# Point mutations in a nanobody against a Deinococcus cupin

The target was a cupin type-2 domain-containing protein from Deinococcus.

Target sequence: MNEKIDFSDLAAQAKDLYTNVLTTQTNNHSVRMSVFSGQYPWHHHPDSDETFICLQGVLTLEFRDQGPVVLTPGQAYTVPKGTSHRSHGSGRTVNLSIGVEGRATVMEE

Starting nanobody, numbered sequentially rather than by an antibody scheme: QVQLQESGGGLVQAGGSLRLSCAASGTDVSINVMGWYRQAPGKEREFVATIYTDGATNYADSVKGRFTISRDNAKNTVYLQMNSLKPEDTAVYYCAVYAVGRRTSSNAPGYWGQGTQVTVSS

A model of the two together, with the target as the first chain:
Amino acid sequence: MNEKIDFSDLAAQAKDLYTNVLTTQTNNHSVRMSVFSGQYPWHHHPDSDETFICLQGVLTLEFRDQGPVVLTPGQAYTVPKGTSHRSHGSGRTVNLSIGVEGRATVMEE
Amino acid sequence: QVQLQESGGGLVQAGGSLRLSCAASGTDVSINVMGWYRQAPGKEREFVATIYTDGATNYADSVKGRFTISRDNAKNTVYLQMNSLKPEDTAVYYCAVYAVGRRTSSNAPGYWGQGTQVTVSS
Repeated sequence: MNEKIDFSDLAAQAKDLYTNVLTTQTNNHSVRMSVFSGQYPWHHHPDSDETFICLQGVLTLEFRDQGPVVLTPGQAYTVPKGTSHRSHGSGRTVNLSIGVEGRATVMEE
Repeated sequence: QVQLQESGGGLVQAGGSLRLSCAASGTDVSINVMGWYRQAPGKEREFVATIYTDGATNYADSVKGRFTISRDNAKNTVYLQMNSLKPEDTAVYYCAVYAVGRRTSSNAPGYWGQGTQVTVSS
């Protein structure tokens, strides 16, 4: 039997400027939670899409040569595999990210 | 009732400069993501620049190094400094805000200004 996950409780335990933790898995996909504010650098995942779900704050997904996608709590967006992006958290921001477990991350800076 | 009013457009020779202003009311530019877009005749509106609440900026590759977005929180105003202008920069320029709490199924900004025409002659 698996236990229920309370993301609010998990987020409340975060003490660092940036926290990223594995919360659960389904098949070969991981559900990770980030708690942060500020900027995560340009990167892409050549072998996985990445779905972002905003739970708290304002999560902005930034792309090259196009405008951002701004997520408020309850909104989600899937960044296709191979797409360069970076993330910005306005205020204390909590998001989930879902993609293939063990996916490659290619930093571009 | 968010209102964005652009100004500072006009006719300018290639290689020249213009500074666009966007006066905001009904929203606070210091706590919202603000941006500039442009639309040339017969084309879709395209991204130009974004300024985030912490002051970080992002630009379309076509304007990087030539355009600078900034803001003056005391005046509730966002600026676009456009240098080294090219005929390809000819467009209507729109100020935009990604207001927090607006629900939409679109990736587009929540509110737009009326636009200001920039014409760059060769």

All structures and binding outcomes described here were predicted by computation, and none was measured in an assay.

## N107K

N107K, in CDR3, left predicted affinity about level with the starting design, which remained the reference. The asparagine had rested against target V69, and the lysine kept that contact while reaching target Y77 with a hydrogen bond. Elsewhere, binder Y52 traded its contact with target H88 for one with P68. The extra hydrogen bond brought no net benefit, perhaps because ordering and desolvating a flexible lysine costs about as much as the bond returns.

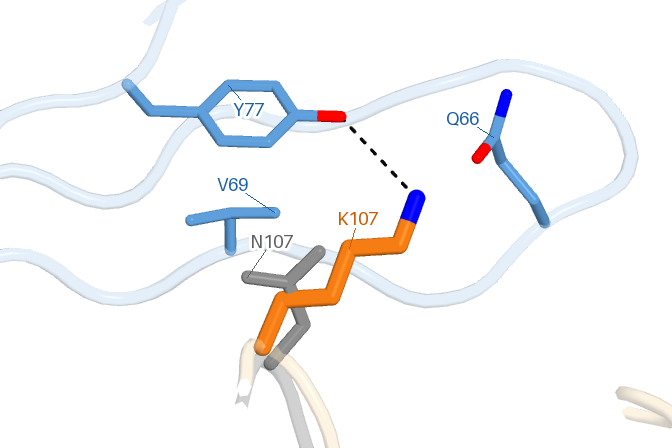
N107K beside target Q66, V69 and Y77, with the old side chain in gray, the new one in orange and target residues in blue. In every panel, a dashed line is a polar contact in that particular model; some don't hold up in repeat predictions, and the text doesn't count them.

## R102G

Predicted affinity hardly moved with R102G, and the mutation was not kept. This CDR3 arginine had only grazed target Q75, and the glycine made no lasting contact. A backbone hydrogen bond from binder T57 to target R86 also disappeared. The long, charged side chain at 102 apparently contributed little.

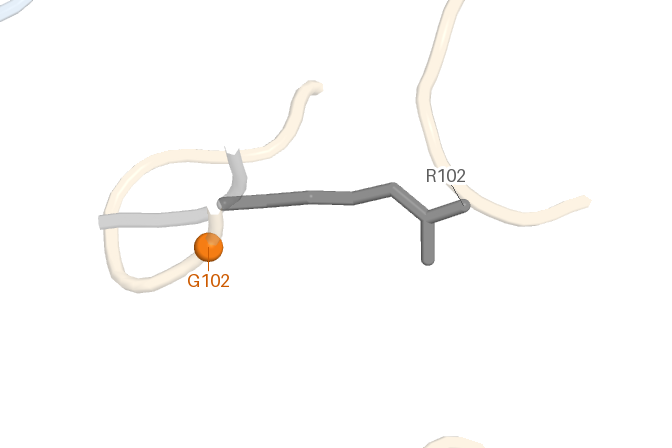
R102G in close-up, with no target residue near enough to be drawn.

## V29F

With V29F, predicted affinity rose sharply, and this variant became the reference. Neither valine nor phenylalanine at this CDR1 position made persistent contact with the target. The changes lay elsewhere: binder F47, in the framework, shifted from target P68 to D65, and binder T50 came to rest against P68. The larger ring may have altered how CDR1 sat on the nanobody and thus how the domain docked, but the contacts alone did not explain so large a gain.

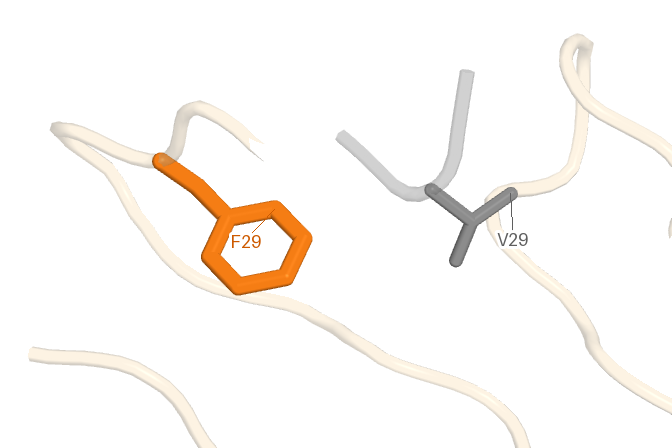
V29F, with the old binder superimposed on the new pose and no target residue within drawing distance.

## Y52H

Y52H, in CDR2, raised predicted affinity and was carried forward alongside V29F. The tyrosine had lain against target T60, E62 and H88 and hydrogen-bonded to E62. Histidine still touched T60 and H88, and it hydrogen-bonded to both E62 and H88. Binder N58 also gained a hydrogen bond to the backbone of target F63. A compact imidazole can donate through one nitrogen and accept through the other, which probably suited this polar patch of sheet better than the longer phenol did.

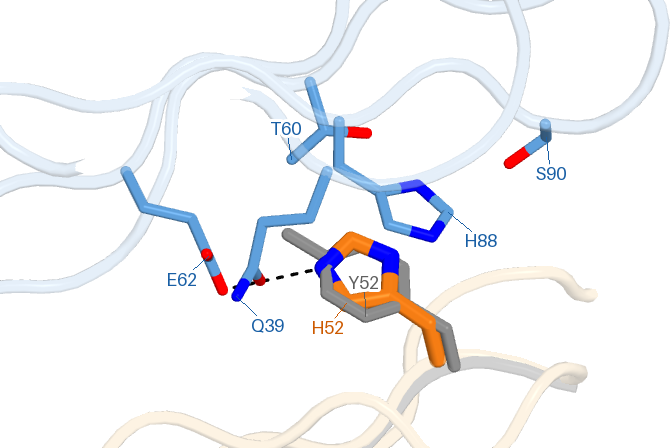
Y52H among target Q39, T60, E62, H88 and S90.

## T57V

T57V made no appreciable difference to predicted affinity, so threonine stayed. This CDR2 residue bonded to target R86 through its backbone, and valine did the same, while binder H52 picked up a packing contact with target E62. Replacing a hydroxyl with a methyl preserves the branched shape, and the main-chain bond seemed indifferent to the swap.

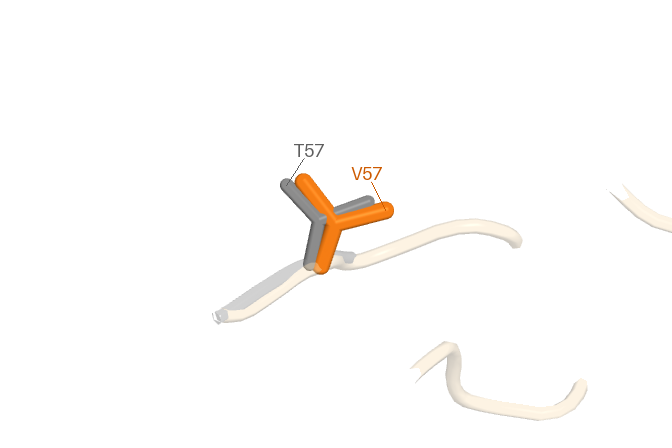
T57V, with no target residue close enough to appear.

## D28I

After D28I, predicted affinity was essentially unchanged, and the reference stood. Neither side chain at this CDR1 position engaged the target consistently. Binder N32 gained a hydrogen bond to target T60, and binder H52 settled against target E62, but these indirect changes did not add up to an advantage.

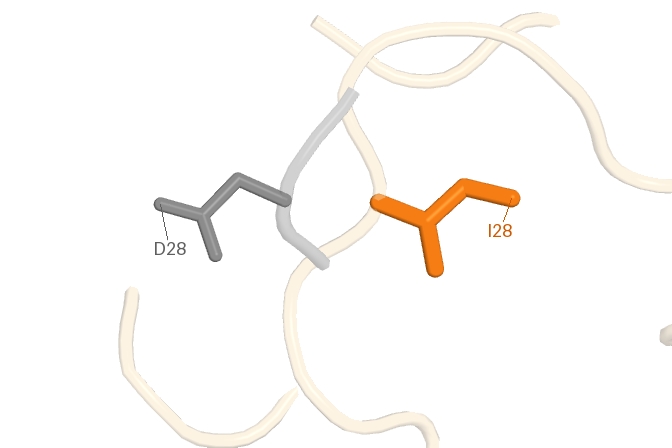
D28I, with the old binder overlaid on the new pose and no target residue near enough to show.

## N107R

N107R held predicted affinity steady and was not adopted. Arginine retained the asparagine's contact with target V69 and added hydrogen bonds to target Y77 and the backbone of G67, while binder D54 lost its packing against target H88. As with lysine, a long cationic side chain found new partners without improving the design, so additional hydrogen bonds here were a poor guide to the outcome.

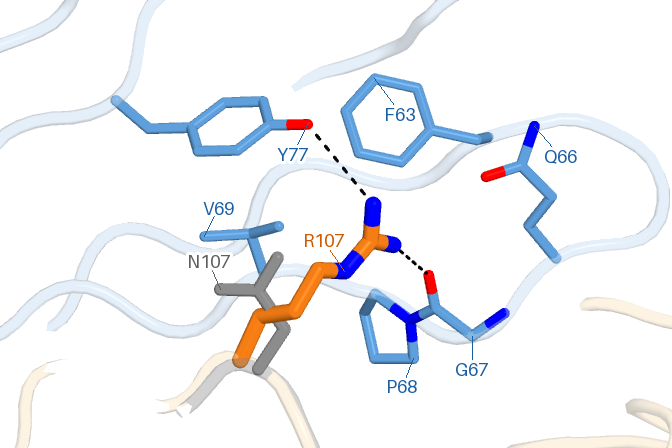
N107R with target F63, Q66, G67, P68, V69 and Y77.

## S105Y

The S105Y variant roughly matched the reference in predicted affinity and was set aside. Neither the serine nor the tyrosine at this CDR3 position held a contact with the target, and the other contacts were unaffected. The added aromatic surface apparently found nothing to cover.

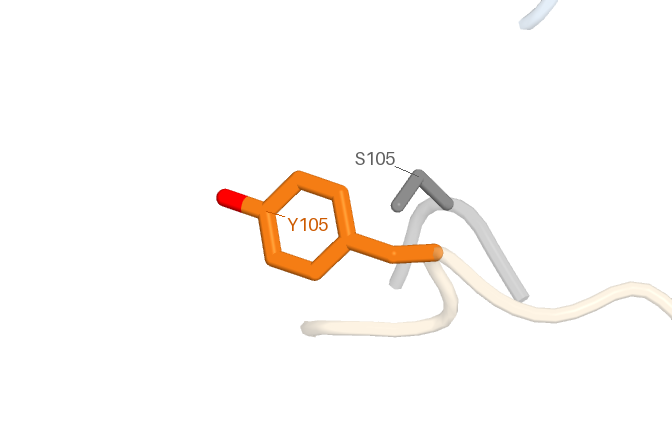
S105Y in close-up, with no target residue in drawing range.

## Y98P

Predicted affinity fell with Y98P, and the tyrosine was retained. Y98, in CDR3, had spanned target P68 and V70, whereas proline reached only V70. Binder V100 also lost target V58, and a new contact between binder Y37 and target G67 did not compensate. An aromatic ring is a good partner for the nonpolar faces of proline and valine, so losing that cover was a likely cause, though proline may also have constrained the loop.

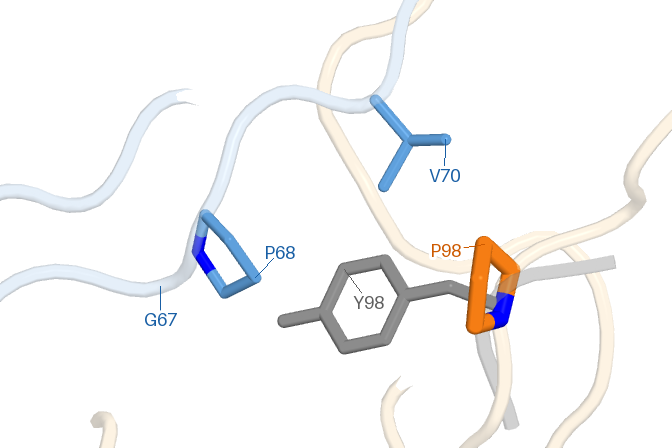
Y98P opposite target G67, P68 and V70.

## S30I

S30I brought a rise in predicted affinity and joined V29F and Y52H in the reference. Neither serine nor isoleucine at this CDR1 position had a stable contact with the target, and the one change noted elsewhere was a loss, that of binder V100 against target V58. The contacts therefore did not explain the gain. A branched hydrophobic residue beside binder F29 might have steadied the loop, but that remained conjecture.

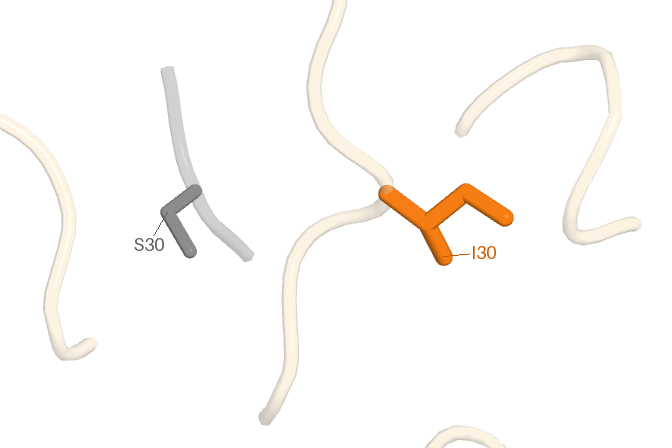
S30I, with the old binder laid over the new pose and no target residue close enough to draw.

## T104Q

T104Q lowered predicted affinity and was discarded. Glutamine preserved the backbone hydrogen bond from this CDR3 position to target Q75, but the neighbouring binder R103 lost both its hydrogen bond to target T72 and its packing against Q75. Threonine's β-branch restricts the backbone, and it may have held the loop in a shape that presented R103 to the target.

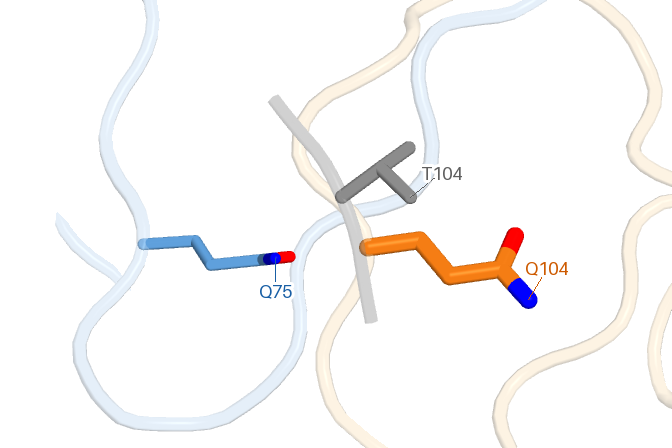
T104Q next to target Q75.

## Y98E

With Y98E, predicted affinity fell steeply, leaving the reference in place. Glutamate kept the tyrosine's contact with target V70 but not the one with P68. Binder N32 gained a hydrogen bond to target S90 and binder Y37 met target G67, without rescuing the variant. Besides removing the ring, the mutation put a carboxylate against a nonpolar patch, where it probably paid a desolvation penalty.

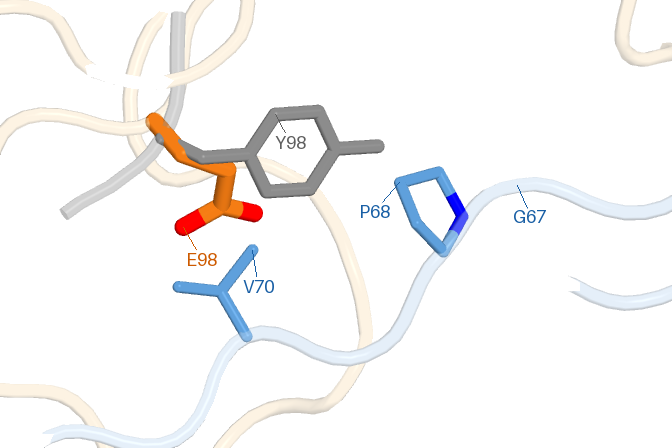
Y98E with target G67, P68 and V70.

## Y98S

Y98S also caused a large fall in predicted affinity and was not kept. Serine lost target P68 and only brushed V70, while binder Y37 again touched target G67. Since a small neutral residue fared so poorly, charge could not be the whole explanation at this position. Proline, glutamate and serine all gave up P68, which suggested that the tyrosine's broad cover of both target residues was what mattered.

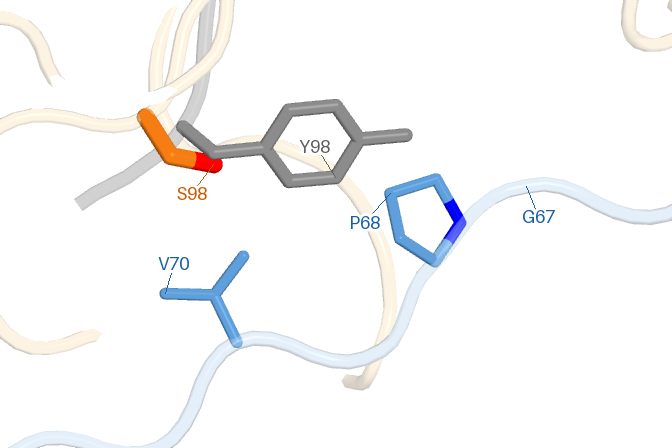
Y98S facing target G67, P68 and V70.

## N107D

Predicted affinity dropped sharply with N107D, so asparagine stayed. Although nearly identical in shape, aspartate kept only a marginal contact with target V69. Binder R103 lost its hydrogen bonds to target T72 and the P73 backbone, along with its packing against Q75, while binder V100 gained a contact with T72. Lysine and arginine had been tolerated in earlier references, so the negative charge was the likely problem. It may have been unwelcome beside V69, or it may have drawn binder R103 away from the target.

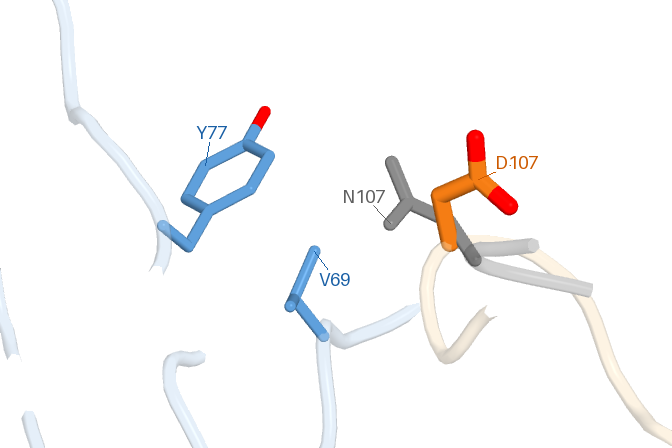
N107D near target V69 and Y77.

## N58F

N58F, in CDR2, reduced predicted affinity and was not carried forward. Like the asparagine, phenylalanine lay against target W42 and E62, but it could not form the hydrogen bond to the backbone of target F63. Binder F47 moved from target D65 back to P68, binder V33 gained target V70, and binder R103 lost its packing against target Q75. Even beside a tryptophan, an amide that satisfied the target's backbone appeared to be worth more than an aromatic ring.

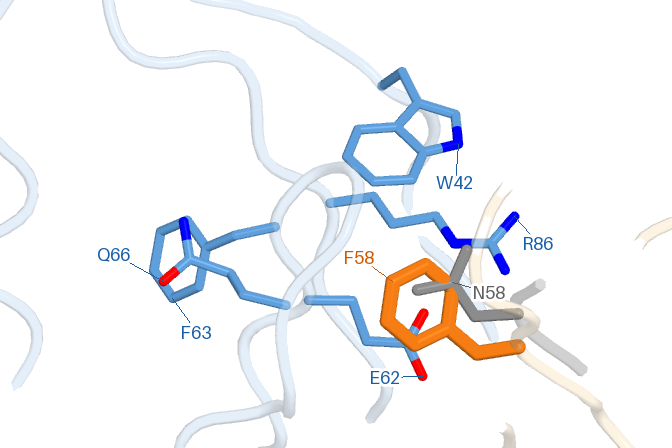
N58F among target W42, E62, F63, Q66 and R86.

## D54E

D54E led to a fall in predicted affinity, and aspartate was retained. Both acids at this CDR2 position touched target H88 and hydrogen-bonded to it. With glutamate, however, binder H52 lost its hydrogen bonds to target E62 and H88 and bonded to S90 instead, and binder T50 came off target P68. New hydrogen bonds from binder N32 to target T60 and S90 did not make up the difference. One extra methylene seemed enough to disrupt the neighbouring polar network.

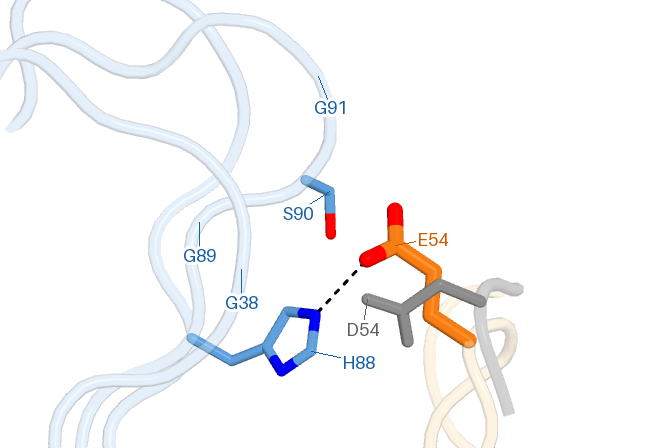
D54E with target G38, H88, G89, S90 and G91.

## T104A

Predicted affinity declined with T104A, and the reference was unchanged. Alanine lost the backbone hydrogen bond to target Q75 and scarcely reached that residue, while binder R103 let go of target T72, P73 and Q75. Both a longer and a shorter unbranched side chain had thus loosened R103, supporting the idea that threonine organised this stretch of CDR3.

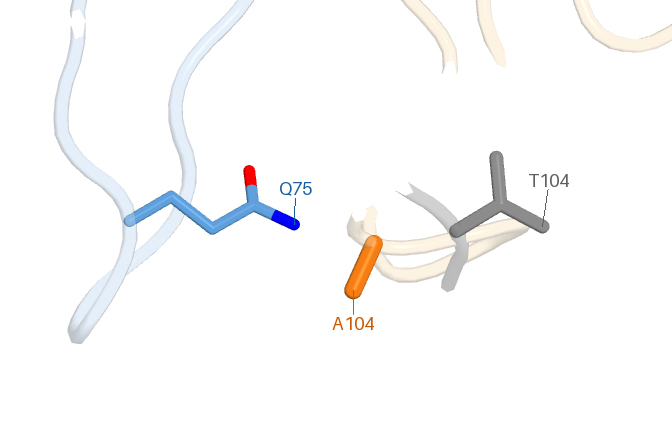
T104A beside target Q75.

## V29F/S30I/Y52H

The best design overall carried V29F/S30I/Y52H. Its predicted affinity was far above that of the starting nanobody, and its interface was modelled with confidence.

Final sequence: QVQLQESGGGLVQAGGSLRLSCAASGTDFIINVMGWYRQAPGKEREFVATIHTDGATNYADSVKGRFTISRDNAKNTVYLQMNSLKPEDTAVYYCAVYAVGRRTSSNAPGYWGQGTQVTVSS

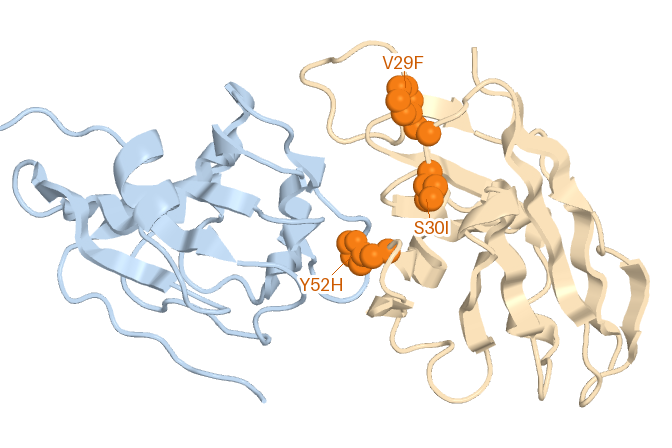
The whole final complex, with the target in pale blue, the binder in pale orange and the V29F/S30I/Y52H side chains as orange spheres.

## What the predictions favored against this target

In CDR2, the predictions favored compact polar side chains of closely matched length: H52 bridging target E62 and H88, D54 bonding to target H88, and N58 reaching the backbone of target F63. Binder position 57 bonded to target R86 through its main chain and accepted threonine or valine.

Along the target stretch from D65 to V70, they favored packing, with binder F47 over D65 to G67, binder T50 on P68 and the aromatic binder Y98 across P68 and V70. Further along CDR3, R103 engaged target T72, P73 and Q75, apparently supported by binder T104. Binder position 107, against target V69, tolerated asparagine or a basic residue. In CDR1, the hydrophobic F29 and I30 each raised predicted affinity without a lasting target contact, so positions outside the footprint also mattered.

The predictions argued against removing the ring at binder position 98, placing an acid at 107, lengthening the acid at 54, exchanging the amide at 58 for a ring, or replacing T104 with an unbranched residue. Extra hydrogen bonds from 107 and extra bulk at 105 brought no predicted gain.